User: The target is bacterial peptide methionine sulfoxide reductase MsrB.

Target sequence: MNKIKKYYLYIISGILFFGIVYNTPNSNKKEEKNMNKTIKTDKEWKDCLTPEEYKILREKGTEMAFTGKYYKHKEEGVYICAGCGDNLFSSKTKYDSGTGWPSFWEPISGDKIKEEIDKSLPFVRTEILCNNCGGHLGHVFNDGPNPTGLRYCINSVSLDFKAEEDK

Starting minibinder sequence: SLFNFDERERKEIDQMAKIMLENKKFQELLKEYRKKYAELEKKKDKEGIEKLYEEFVDEVIKTMSKDPKMRKLIKEIENQ

Predicted structure:
């Protein structure tokens, strides 16, 4: 796919489903001194993450719609943080939102994710982070299905998968 | 298949996004998309939503290719 089309897809997806990334090259806020479990320096993160994972989890990048490995993924199990391995979402709450990203109507537990206000566009969005390591996961919207009415729209690169039957 | 953008590419994306967001034809396409999306969501027509997204992307690219500011910017990006 050529560079210009990748730019269009990124911008369009941001406007429609994430809304924001265009004016936020930055949120140069790197703070994870929350006394949670996983604290690493930027160098340590770069050493243990692929360049793509670092870009998404630490620099708040966004994967292209419809390309992520978990968009149409339907196995039973648990989606874990690609950065630290903490449990984030159950396959039981995953659904096909038609947006091109993996979508969940509820996290596996409320204490596994952290929410932050994202005002980088004229619209306010709520960013979703891994509560254990602070890695950027995506955003939550209130256009999701019952029972919660929520749509956790998550980058596949931020996730790994642990099949239920593999112990 | 992942978006990996360096700092130069982020600047180019920001410039494109600004031109798109200020374009009145794009604003009209976006309003139409949101209306159709809401109708399909009520019907839980997930395949229709996916098709709508693909069609919207194509129409936006077509529309923006006619914007003089976008054409100039794209030419500059491609000559890098």
């Amino acid at each position: 796919m050529n560079k210009i089309k990748k730019y269009y897809l990124y911008i369009i997806s941001g406007i429609l489903f994430f809304g924001i990334v265009y004016n936020t090259p930055n949120s140069n806020k790197k703070e994870e001194k929350n006394m949670n479990k996983t604290i690493k320096t930027d160098k340590e993160w770069k050493d243990c993450l692929t360049p793509e994972e670092y870009k998404i989890l630490r620099e708040k990048g966004t994967e292209m719609a419809f390309t992520g490995k978990y968009y149409k993924h339907k196995e039973e199990g648990v989606y874990i943080c690609a950065g630290c391995g903490d449990n984030l979402f159950s396959s039981k709450t995953k659904y096909d939102s038609g947006t091109g990203w993996p979508s969940f109507w509820e996290p596996i537990s409320g204490d596994k994710i952290k929410e932050e206000i994202d005002k980088s566009l004229p619209f306010v969005r709520t960013e979703i982070l891994c509560n254990n390591c602070g890695g950027h996961l995506g955003h939550v919207f209130n256009d999701g299905p019952n029972p919660t009415g929520l749509r956790y729209c998550i980058n596949s690169v931020s996730l790994d998968f642990k099949a239920e039957e593999d112990k | 298949s992942l978006f990996n953008f360096d700092e130069r590419e982020r600047k180019e994306i920001d410039q494109m996004a600004k031109i798109m967001l200020e374009n009145k034809k794009f604003q009209e396409l976006l309003k139409e998309y949101r209306k159709k999306y809401a109708e399909l969501e009520k019907k839980k027509d997930k395949e229709g939503i996916e098709k709508l997204y693909e069609e919207f992307v194509d129409e936006v690219i077509k529309t923006m290719s006619k914007d003089p500011k976008m054409r100039k910017l794209i030419k500059e990006i491609e000559n890098q």

Model: All structures and binding effects discussed here are computed predictions, not experimental measurements.

User: Does Glu41Lys/Glu78Asp in the binder improve or worsen binding?

Model: It worsens predicted binding. Originally, binder Glu78 rests against target Ile4, while Glu41 has no stable partner. The mutant cannot be placed reliably, so the cause is unclear, and the starting design remains the current lead.

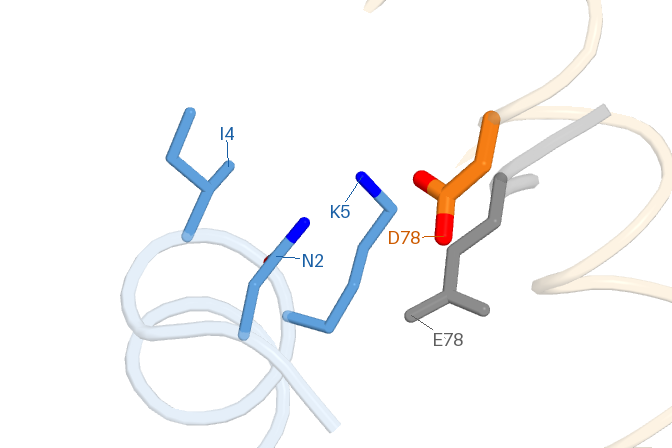
Glu78Asp near target Asn2, Ile4 and Lys5, with the old side chain gray, the new one orange and target residues blue. Here and below, any dashes link polar atoms that lie close in one sampled model; only those that persist from model to model count as bonds in the text.

User: Does Ala17Phe/Met20Val hold the target more firmly?

Model: No, less firmly, according to the prediction. In the binder's first helix, Ala17 and Met20 both meet target Ile11, and Met20 also meets target Tyr8. Crowding or lost reach could be responsible, but the mutant's placement is uncertain.

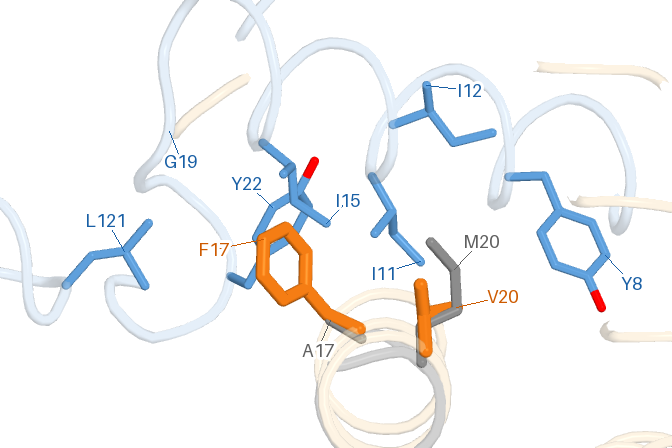
Ala17Phe/Met20Val overlaid on the earlier pose, near target Tyr8, Ile11 and Ile15.

User: Does Arg10Glu/Glu41Lys show enhanced affinity?

Model: No, predicted affinity is comparable, so the lead stands. Binder Arg10 only grazes target Tyr10, and neither new side chain finds a steady partner, which may explain why both charge reversals are tolerated.

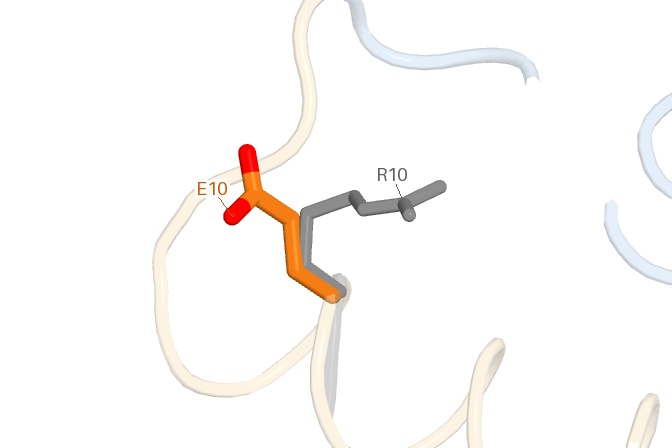
Arg10Glu, with no target residue near enough to draw.

User: Would binding suffer with Asp6Asn/Glu78Gln?

Model: No, it is expected to hold steady, leaving the lead unchanged. Binder position 6 stays unengaged, and Gln78 brushes target Ile4 more lightly than glutamate does. Neither negative charge appears essential.

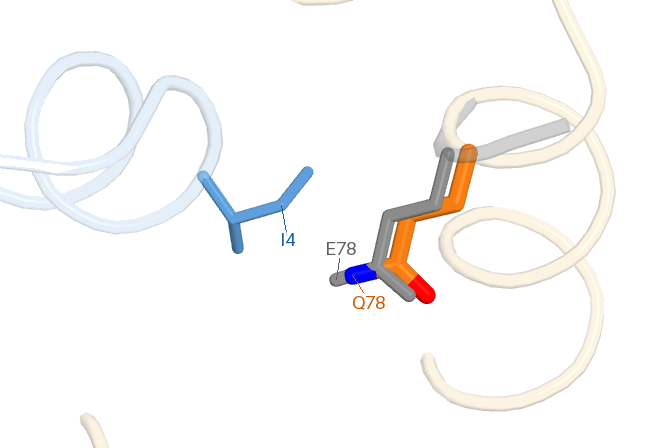
Glu78Gln beside target Ile4.

User: Is Phe5Ile/Ile74Tyr harmful or helpful to the complex?

Model: Harmful, as modelled. Binder Phe5 lies against target Tyr7 and Tyr10, and binder Ile74 against target Ile4. Lost aromatic packing or excess bulk might matter, though no dependable pose emerges to show it.

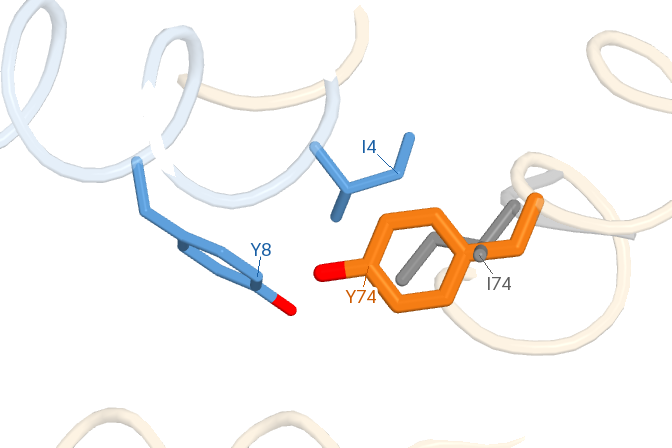
Ile74Tyr overlaid on the earlier pose, near target Ile4 and Tyr8.

User: Is Arg10Glu/Glu50Asp an improvement over the current lead?

Model: No, it is predicted to be on par and is not kept. The binder's shorter Asp50 lets go of target Phe66. The binder shifts, bringing its Glu10 and Asp14 against target Pro122 while its Leu2 and Phe3 lose some packing, so gains may offset losses.

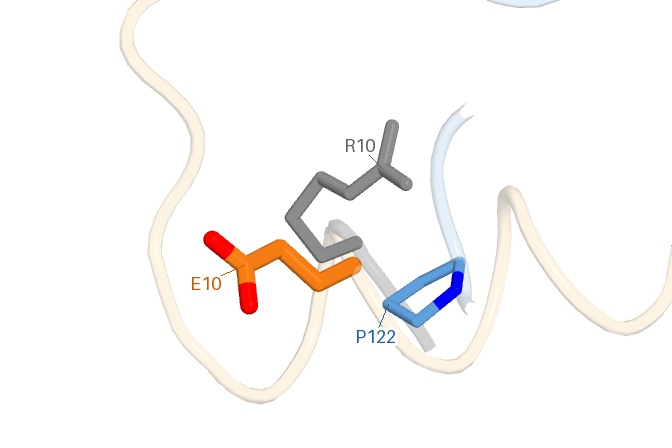
Arg10Glu beside target Pro122.

User: Can you tell me whether Glu9Ser/Lys46Gly improves or worsens binding to the target?

Model: It is predicted to worsen it. Binder Glu9 leans on target Tyr7, and binder Lys46 on target Asp96. Smaller residues could forfeit both contacts, and glycine can destabilize a helix, but the mutant has no trustworthy pose.

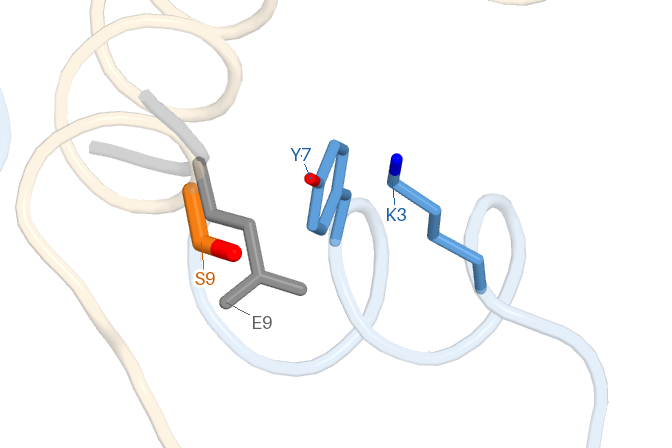
Glu9Ser overlaid on the earlier pose, near target Lys3 and Tyr7.

User: Does Phe3Leu/Asp14Arg leave the target more firmly bound?

Model: Yes, more firmly in the model, and it becomes the current lead. In the binder's opening loop, Leu3 keeps phenylalanine's packing with target Lys6, Leu9, Tyr10 and Met64 and adds a backbone hydrogen bond to target Thr62. Binder Arg14 reaches target Ser120, whereas aspartate has no steady partner. Either replacement could supply the gain.

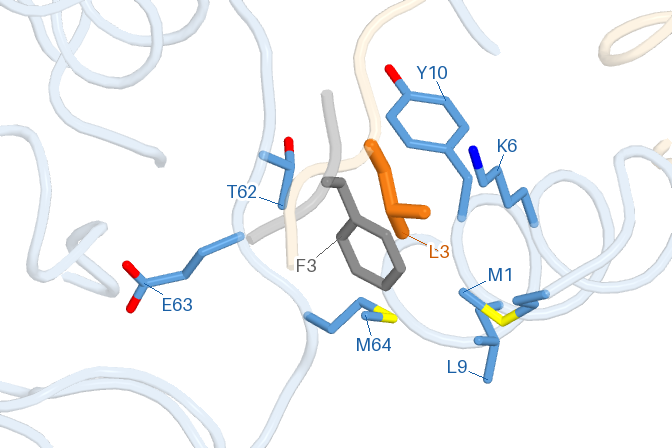
Phe3Leu among target Lys6, Leu9, Tyr10, Thr62 and Met64.

User: Does adding Asn4His/Glu54Phe enhance affinity over that lead?

Model: Yes, predicted affinity is greatly enhanced, and both replacements carry forward. Binder His4 preserves asparagine's contact with target Lys55 and hydrogen bond to target Glu59, and now also packs against that glutamate. In the binder's third helix, Phe54 replaces an unengaged glutamate and meets target Phe66. Pairing aromatic rings plausibly helps, although the replacements are not tested separately.

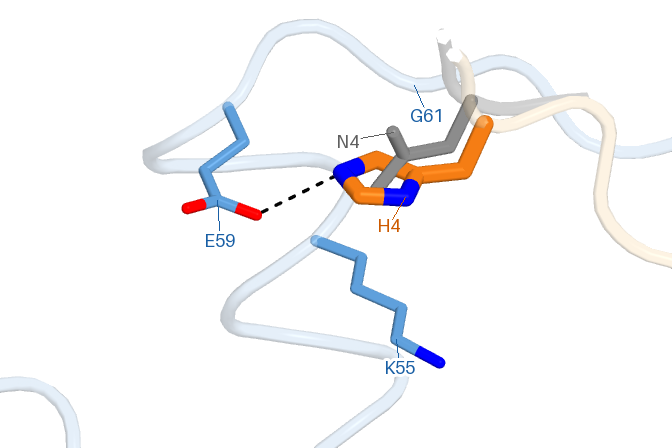
Asn4His beside target Lys55, Glu59 and Gly61.

User: If Glu9Asn/Ile49Glu were made, would binding suffer?

Model: Yes, modelled binding suffers badly. Binder Ile49 sits against target Phe17 and Gly98, whereas Glu49 merely skims Gly98, suggesting that charge suits this nonpolar patch poorly. Binder position 9 trades packing on target Tyr7 for a hydrogen bond to Tyr8. The pose also shifts, detaching binder Ser1 from target Met64.

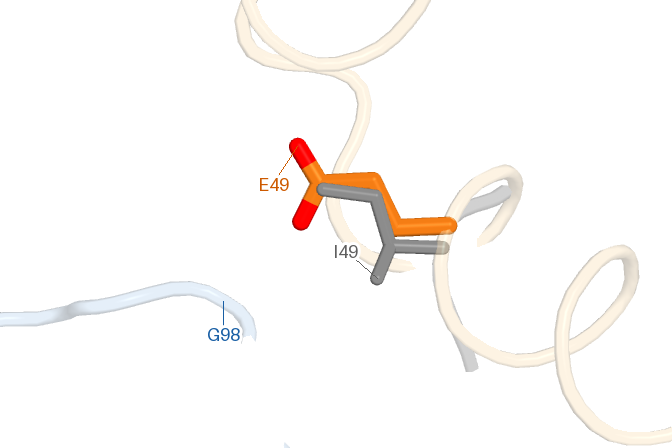
Ile49Glu near target Gly98.

User: Does Ala17Phe/Glu50Asp help or harm the complex?

Model: It is predicted to do considerable harm. Binder Phe17 adds target Ile15 and Phe123 to alanine's partners, Ile11 and Pro122. However, binder Asp50 loses target Phe66, and binder His4 and Arg10 lose their hydrogen bonds to target Glu59. The bulky ring may gain local packing at the expense of fit elsewhere.

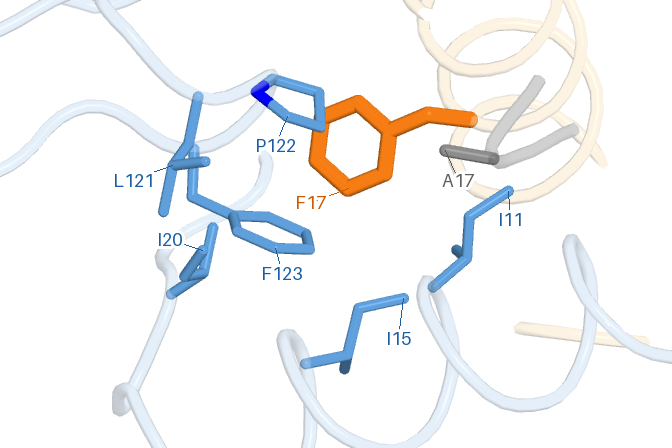
Ala17Phe among target Ile11, Ile15, Pro122 and Phe123.

User: Is Phe56Ala/Ile77Leu an improvement?

Model: No, it is a large predicted step backward. Binder Phe56 covers target Ile12 and Leu16, while alanine scarcely reaches Ile12. Binder Leu77 retains target Ile4 but loses Tyr7. Both replacements thin the hydrophobic cover along the target's N-terminal helix, a likely cause.

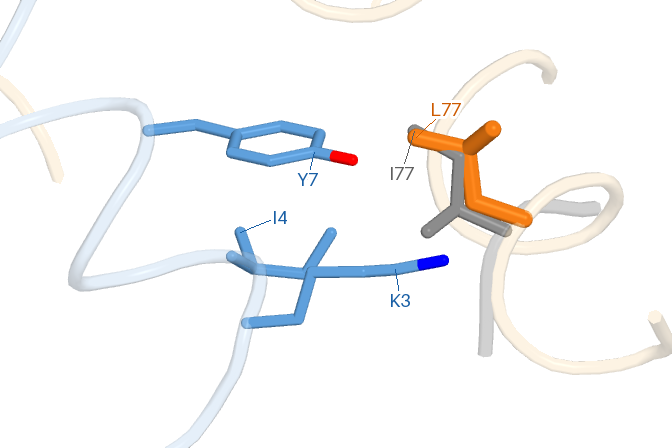
Ile77Leu near target Lys3, Ile4 and Tyr7.

User: Does Leu3Phe/Tyr37His improve or worsen binding?

Model: It sharply worsens computed binding. Binder Phe3 keeps leucine's contacts, including the backbone bond, so these reveal no defect. Binder His37 exchanges tyrosine's packing on target Phe17 for a hydrogen bond to the target's Gly98 backbone. Binder Ile49 also loses Phe17, and uncovering that ring may be costly.

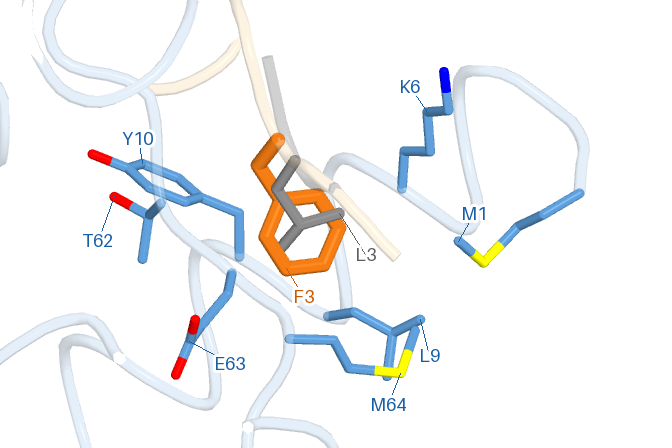
Leu3Phe among target Lys6, Leu9, Tyr10, Thr62 and Met64.

User: Does Phe5Val/Met20Gln grip the target more firmly than the current lead?

Model: No, far less firmly in the prediction. Binder Phe5 spans target Lys6, Tyr7 and Tyr10, but valine reaches only Tyr10. The binder's polar Gln20 makes glancing contacts where methionine packs against target Tyr8 and Ile11. This helix face seems to prefer large nonpolar partners.

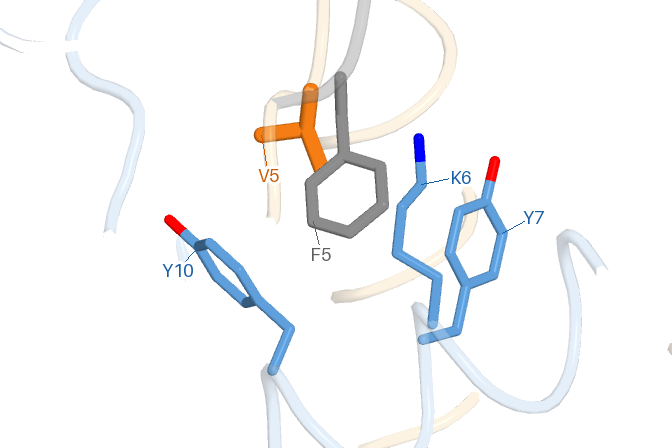
Phe5Val beside target Lys6, Tyr7 and Tyr10.

User: Does Leu3Tyr/Ile49Val show enhanced affinity?

Model: No, predicted affinity is diminished. Binder Tyr3 retains leucine's contacts and adds packing with target Leu9 and Thr62, while the shorter Val49 keeps target Phe17 but loses Gly98. That loss may matter, though the contacts give no clear explanation.

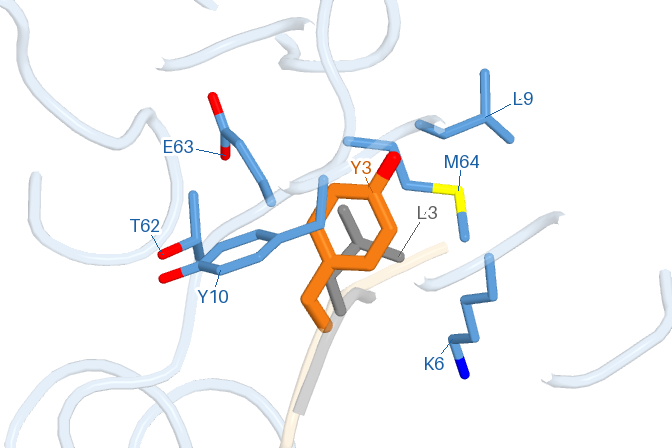
Leu3Tyr among target Lys6, Leu9, Tyr10, Thr62 and Met64.

User: Would binding suffer with His4Asn/Leu30Ile?

Model: Yes, it is expected to suffer. Binder Asn4 still hydrogen-bonds to target Glu59 but no longer packs against it. Binder Ile30 only brushes target Ile15, which leucine contacts well, and binder Tyr37 and Ile49 both lose target Phe17. Shape may matter even when the chemistry stays similar.

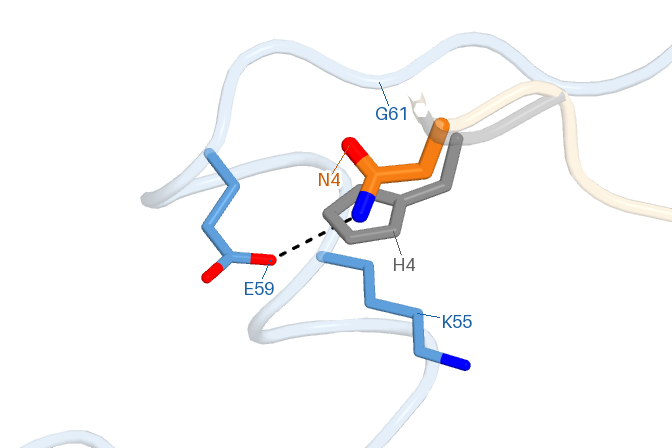
His4Asn beside target Lys55, Glu59 and Gly61.

User: Is Asp6Asn/Glu41Lys harmful or helpful?

Model: Helpful in the model, and it becomes the current lead. Binder position 6 remains unengaged. Where Glu41 hardly reaches target Ser97, Lys41 donates a hydrogen bond to the target's Asp143 backbone. That bond is a plausible contributor, but both replacements appear in earlier mutants that bring no gain, so the benefit may depend on the surrounding sequence.

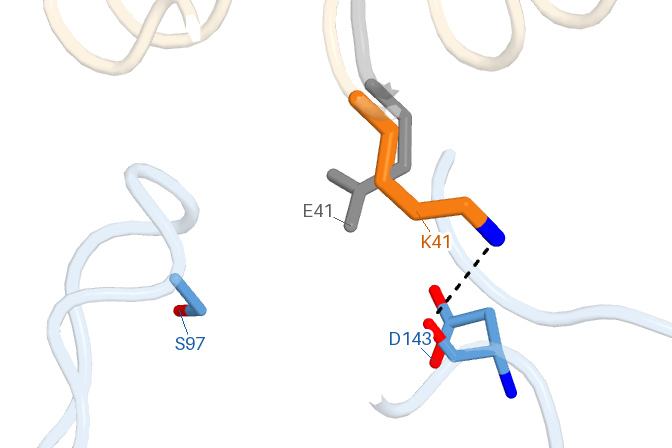
Glu41Lys near target Ser97 and Asp143.

User: Is Leu3Phe/Tyr53Phe an improvement over that lead?

Model: No, predicted binding takes a large step backward. Binder Phe3 again retains leucine's contacts. Without its hydroxyl, binder residue 53 keeps target Leu9, Phe17 and Phe66 but trades Ala65 for Ile12 and Ser13. Binder Tyr37 and Lys41 also lose their hydrogen bonds to target Asp143, which may contribute, though neither replacement can be blamed alone.

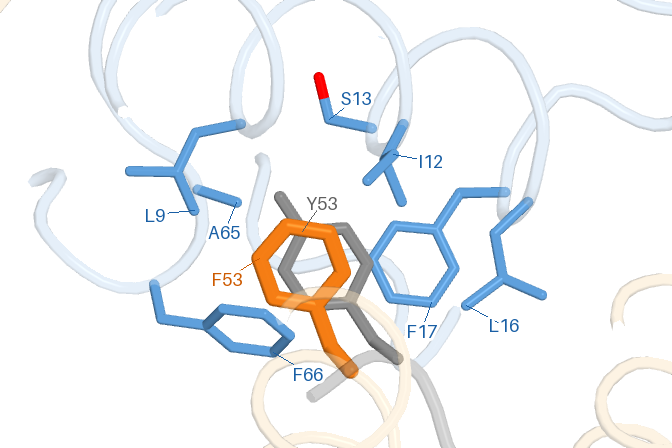
Tyr53Phe among target Leu9, Ile12, Ser13, Phe17, Ala65 and Phe66.

User: Which design is best overall?

Model: The one carrying Phe3Leu/Asn4His/Asp6Asn/Asp14Arg/Glu41Lys/Glu54Phe. It has a confidently modelled interface and is predicted to bind far better than the start.

Its sequence: SLLHFNERERKEIRQMAKIMLENKKFQELLKEYRKKYAELKKKKDKEGIEKLYFEFVDEVIKTMSKDPKMRKLIKEIENQ

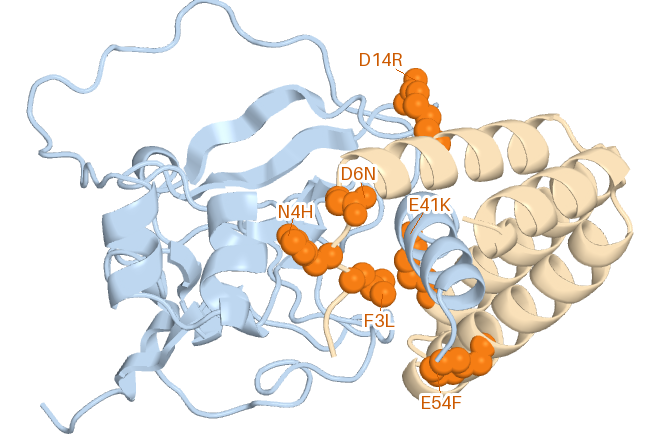
The final complex, with the target pale blue, the binder pale orange and the replaced side chains as orange spheres.

User: What does this target want from a binder?

Model: The predictions favor broad hydrophobic cover along the target's N-terminal helix, supplied by aromatic binder Phe5 and Phe56 and nonpolar Ile13, Met16, Met20, Leu30 and Ile77, with a small alanine at 17. They also favor aromatic or bulky aliphatic partners for the target's loop phenylalanines: binder Tyr37, Ile49 and Tyr53 against Phe17, and binder Tyr53 and Phe54 against Phe66.

Around that core, the preferred binder has leucine at 3, histidine at 4 beside target Glu59, and long hydrogen-bond donors that reach the target's backbone, with Arg14 meeting Lys119 through Leu121 and Lys41 meeting Asp143.

The predictions argue against shrinking the hydrophobic residues or making them polar, placing phenylalanine at 17, or returning an aromatic ring to 3. Because every mutant pairs two replacements, each single-position preference remains an inference.